The target was MabA, a mycobacterial 3-oxoacyl-[acyl-carrier-protein] reductase.

Target sequence: MADEALRRLGKIDIAIHNVGGSGQYDGGAASLTDDDWQFALDANLLAAVRLDRAIIPGMVDRRTGAIVHVTSIQRRAPLPTSIPYAAAKAALANYSKALSDGLAPKGVRVNAVCPGYIETESAYRMAVEIGEMNGITVDEARKQIMESIGGIPLGAPGRPADVGELVAFLVSDRAAYINGAEYVIDGGSVRGV

Starting minibinder: MKRTVDLQVILARRDDETGDIYFLQFDLTTEDDDTDSRRVSVYLSRFNGTEVELLSSDEYDLN

Every structure and every change in binding described here came from prediction, not measurement.

## Design 1

We began with binder mutations V9I, A12G, R14I and S57A. In the first strand, V9 touched target M1, A12 paired with the backbone of target D13 and I14, and R14 formed a salt bridge with target D173. S57 had no steady contact.

With these mutations, the binder was predicted to bind better, and it became the parent sequence. I9 additionally reached target V19 and L51, G12 kept the backbone pairing, and I14 traded its salt bridge for packing against target D13 and I14. Extra hydrophobic contact probably helped, though no mutation was tested alone.

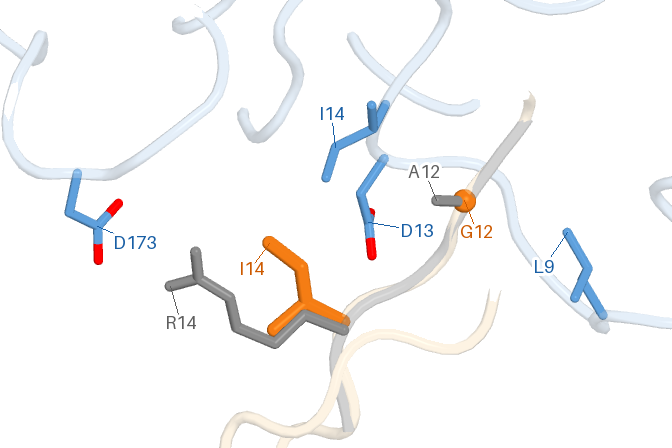
A12G and R14I near target D13, I14 and D173, with old side chains gray, new ones orange and target residues blue. Only one of the repeated predictions is pictured each time, with dashes for its possible hydrogen bonds; the text goes by what most predictions agree on, which may be fewer bonds.

## Design 2

Next came R3K, I9A, L11I and L24P. R3 formed salt bridges with target D35 and D36, while the other three covered hydrophobic surface, including target A5 and L51.

The predicted effect was strongly detrimental. No reliable complex emerged, so we can only infer causes: alanine removes packing, and proline disrupts a strand's hydrogen bonding.

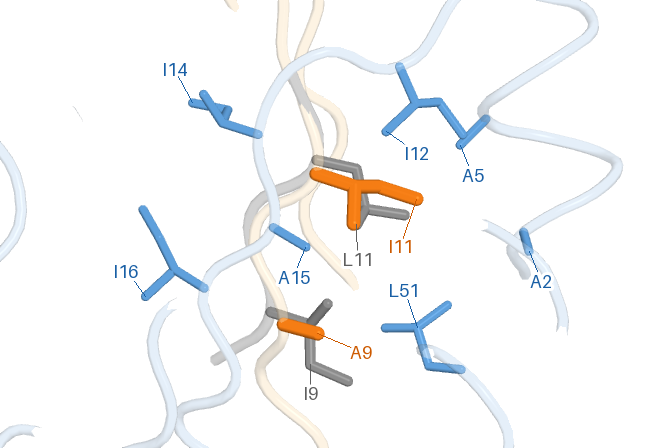
L11I and I9A near target A5, I12, A15 and L51.

## Design 3

This design carried M1Q, K2Y, V5Q and L24Y. Binder M1 touched target Q24 and Y25, K2 paired with target E129, V5 rested on target F39, and L24 lay against the target helix bearing A5, R8 and L9.

Built from the parent sequence, it was modelled as a much weaker binder. Y2 gained a backbone hydrogen bond but lost the salt bridge, and Y24 missed target A5. Placing polar glutamine against target F39 may also have been costly.

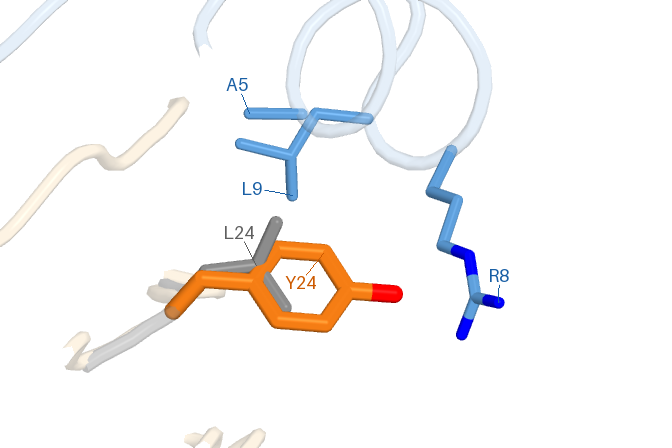
L24Y beside target A5, R8 and L9.

## Design 4

Here the mutations were R3M, I10F, F26W and D58E. R3 and D58 made salt bridges, the latter with target R8; I10 touched target I16, and F26 touched target M1.

The result was a predicted loss of affinity. M3 still lay on target F39 but could not pair with the two aspartates, and E58 kept its bridge while approaching target E4. Poorer charge matching offered a plausible explanation.

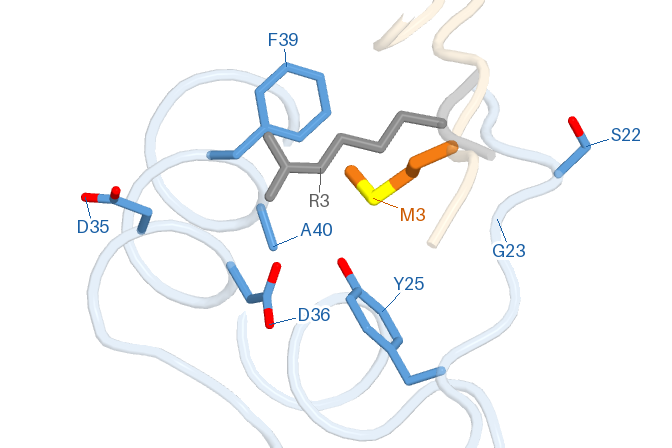
R3M near target D35, D36 and F39.

## Design 5

Then came M1H, V5P, Y22T and L44M. Binder M1 and V5 contacted target Y25 and F39, respectively, while Y22 and L44 only grazed target L9.

In the model, the binder appeared to bind far less tightly, with no dependable placement on the target. Proline was a natural suspect, since it could distort the strand that paired with the target.

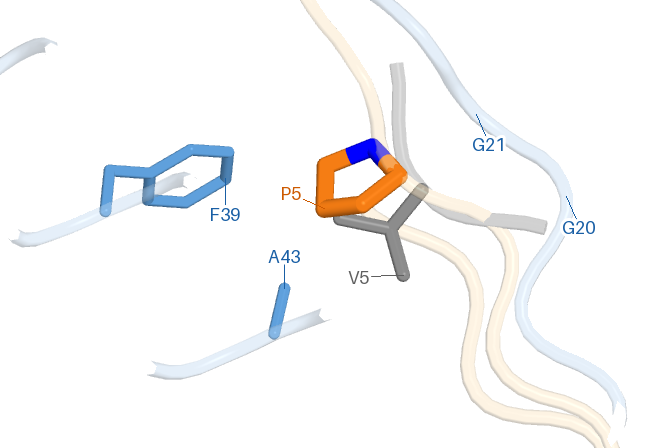
V5P near target G20, G21 and F39.

## Design 6

This design combined R3K, I10Y, L24F and D58Y. The original residues engaged, in order, the target's aspartate pair, I16, the A5 helix and R8.

These mutations were expected to make the binder much less potent. The aromatics at 10 and 24 retained their contacts, but K3 reached only target D36, and Y58 exchanged its salt bridge for a hydrogen bond to target E4. Lysine may not span two acids as well as arginine's broad tip does.

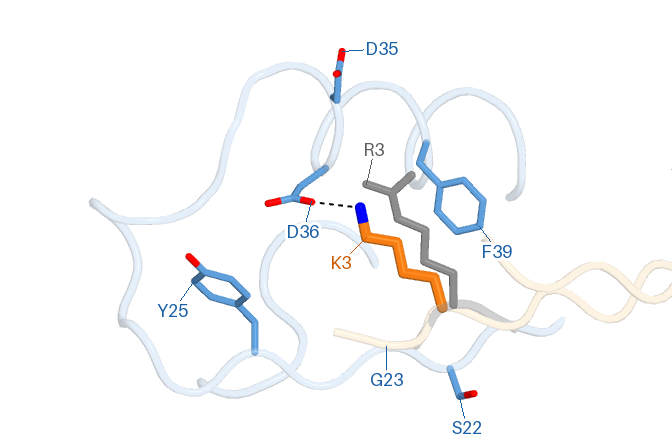
R3K near target D35, D36 and F39.

## Design 7

Next were T4D, L11Q, I14S and D16A. T4 paired with target S22's backbone, L11 sat among target A5, I12, A15 and L51, I14 touched target D13 and I14, and D16 bridged to target K11.

With these changes, predicted binding was far worse, and no trustworthy complex formed. Turning two hydrophobic contact residues polar could have removed much of the grip.

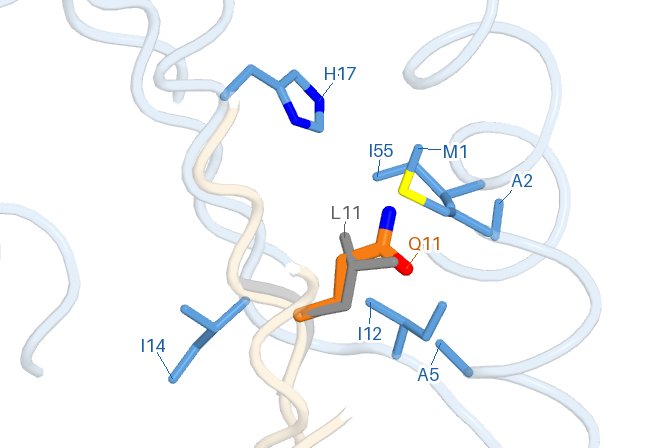
L11Q near target A5, I12 and I14.

## Design 8

This design introduced L7A, R13S, F26Y and V52M. L7 touched target V19, R13 lay against target L9 and the likewise positive K11, and F26 touched target M1. V52 had no steady contact.

The computed effect was favorable, and this became the parent sequence. A7 and Y26 kept their partners, while S13 hydrogen-bonded to the backbone of both target L9 and K11. Relieving charge repulsion may have contributed, even though binder L11 lost some packing.

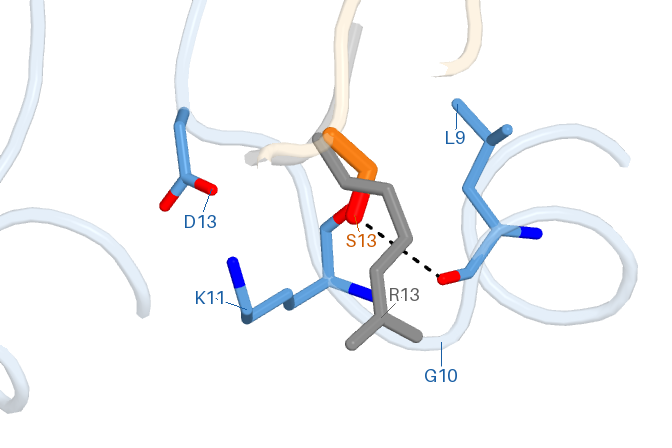
R13S beside target L9 and K11.

## Design 9

Here we had I9F, I10V, L24M and L44I. I9 nestled among target M1, V19 and L51, I10 touched target I16, L24 lay on the A5 helix, and L44 brushed it.

Compared with the parent sequence, this was the weaker predicted binder. Yet F9 added target H17 and A47, and M24 added target E4. The contacts did not explain the loss; touching more residues need not mean fitting better.

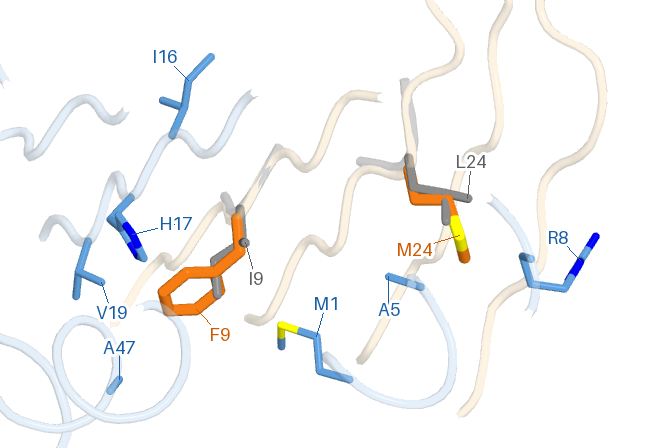
I9F and L24M near target M1, A5, R8, H17 and V19.

## Design 10

The mutations were M1Y, D6T, V42S and D58E. Binder M1 touched target G23 through Y25 and D36, and D6 hydrogen-bonded to target S122. V42 and D58 now only skimmed target R8.

Predicted affinity fell. Y1 retained only target Q24, T6 lost the bond to S122, and E58 bridged to target R8 but again approached E4. The lost bond and the neighboring like charges may both have mattered.

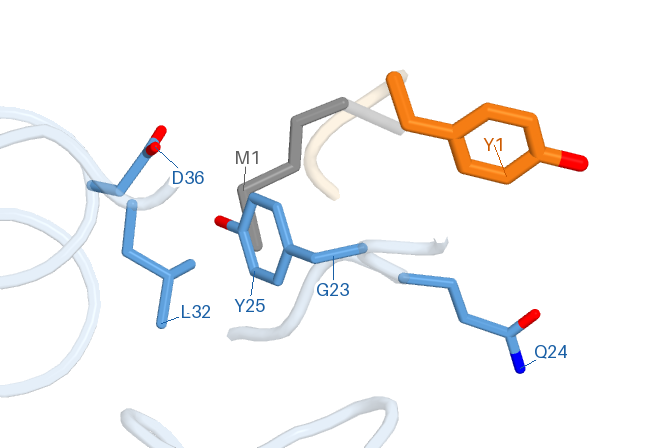
M1Y near target G23, Q24, Y25 and D36.

## Design 11

Next came K2P, T4V, V5I and E31R. K2 and T4 made backbone bonds to target Q24 and S22, V5 touched target F39, and E31 had no steady partner.

The binder appeared to bind more tightly in the model and became the parent sequence. P2 lost its backbone bond, but V4 and I5 preserved their contacts. R31 bridged to target E129 and lay against target R125 despite their like charges. That bridge, and the strand preference of valine and isoleucine, were plausible contributors.

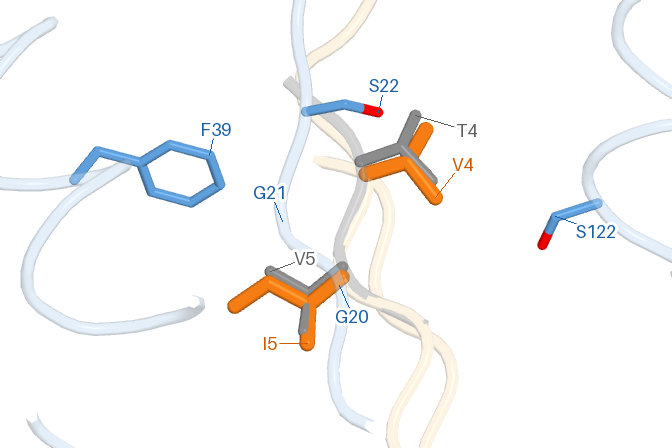
T4V and V5I near target G20, S22 and F39.

## Design 12

This design carried D6Q, A7L, R31W and V42Y. D6 bonded to target G20 and S122, A7 touched target V19, R31 paired with target E129, and V42 grazed target R8.

These mutations were predicted to leave the binder far less potent. Q6 kept both bonds and Y42 gained one to target R8, but L7 made only glancing contacts and W31 lost the salt bridge. Those last two changes may have outweighed the gain.

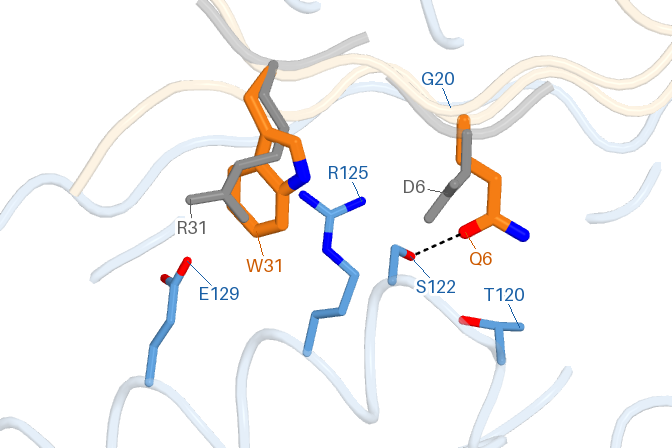
D6Q and R31W near target G20, S122, R125 and E129.

## Design 13

Then came M1I, I9W, G12K and D58I. Binder M1 touched target Q24, M126 and M133, I9 occupied its hydrophobic patch, G12 paired with the target backbone, and D58 brushed target R8.

With these substitutions, computed binding was much worse. W9 reached further, hydrogen-bonding to target H17, and K12 touched target I14. However, I1 lost both methionines, and binder I14, I21 and R31 each lost packing. The added bulk may have disturbed the fit.

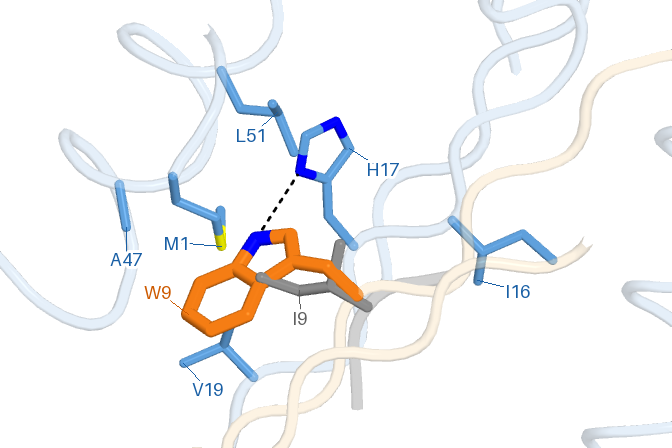
I9W among target M1, H17, V19 and L51.

## Design 14

Here the mutations were M1G, Q8N, Y26F and S56E. Binder M1 lay on target Q24 and two methionines, Q8 paired with target N18's backbone, Y26 touched target M1, and S56 hydrogen-bonded to target R8.

The predicted effect was about neutral, so the parent sequence stayed. N8 and F26 kept their contacts, E56 formed a salt bridge with target R8, and G1 lost nearly all packing. Either that packing mattered little or the bridge compensated.

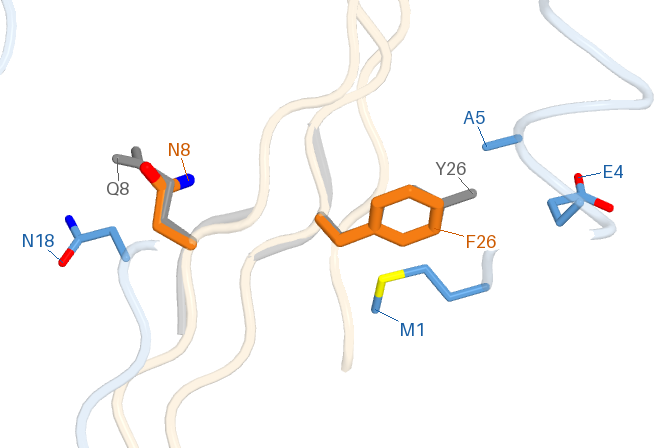
Q8N and Y26F near target M1 and N18.

## Design 15

This design combined I9V, G12R, F23I and L24Q. I9 touched target M1, V19 and L51, G12 and F23 met target I14, and L24 covered target A5, R8 and L9.

It was modelled as far weaker than the parent sequence. R12 gained a salt bridge with target D13, but V9 made only light contact, I23 had no steady partner, and Q24 lost target A5. Reduced hydrophobic packing was the likely cost.

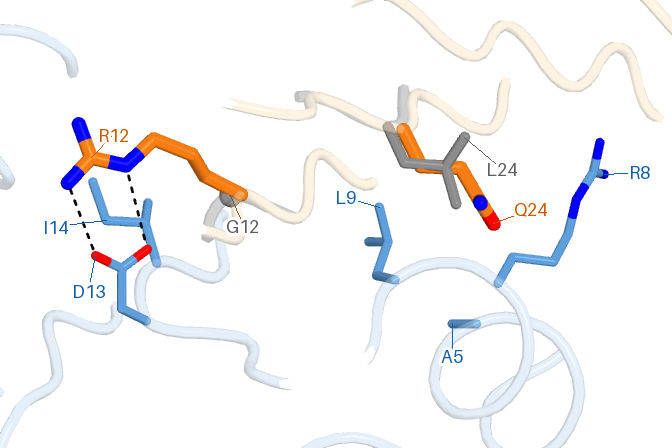
G12R and L24Q near target A5, L9, D13 and I14.

## What the predictions favored

The best was design 11, which also carried the mutations of designs 1 and 8. It had a confidently modelled interface and was predicted to bind far better than the start.

Final sequence: MPRVIDAQIILGSIDDETGDIYFLQYDLTTRDDDTDSRRVSVYLSRFNGTEMELLSADEYDLN

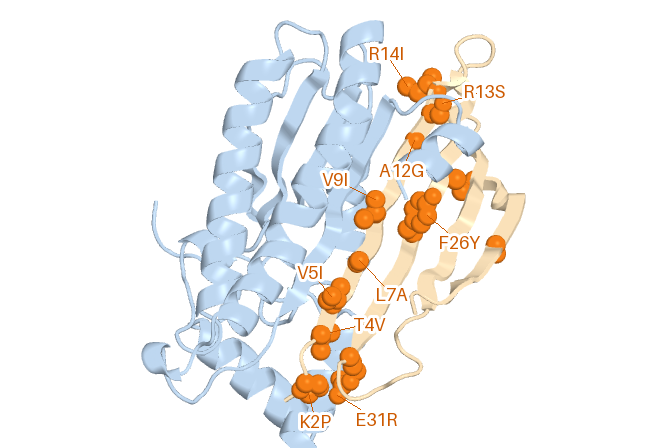
The final complex, with the target pale blue, the binder pale orange and side chains differing from the start as orange spheres.

Because mutations came in groups, individual preferences remained inferences. Above all, the predictions favored an intact binder strand, residues 4 to 14, paired with the backbone of target D13 through S22. They favored medium aliphatic side chains on it: I5 against target F39, I9 against target M1, V19 and L51, I10 against target I16, and L11 against target I12 and A15. Small residues suited binder positions 7, 12 and 13, while the second strand supplied L24 for the target helix and F23 for target I14.

Among polar contacts, the predictions favored R3 for target D35 and D36, D6 for target S122, and R31 for target E129. They argued against proline within strands, polar replacements at hydrophobic contacts, and either shrinking or enlarging binder I9.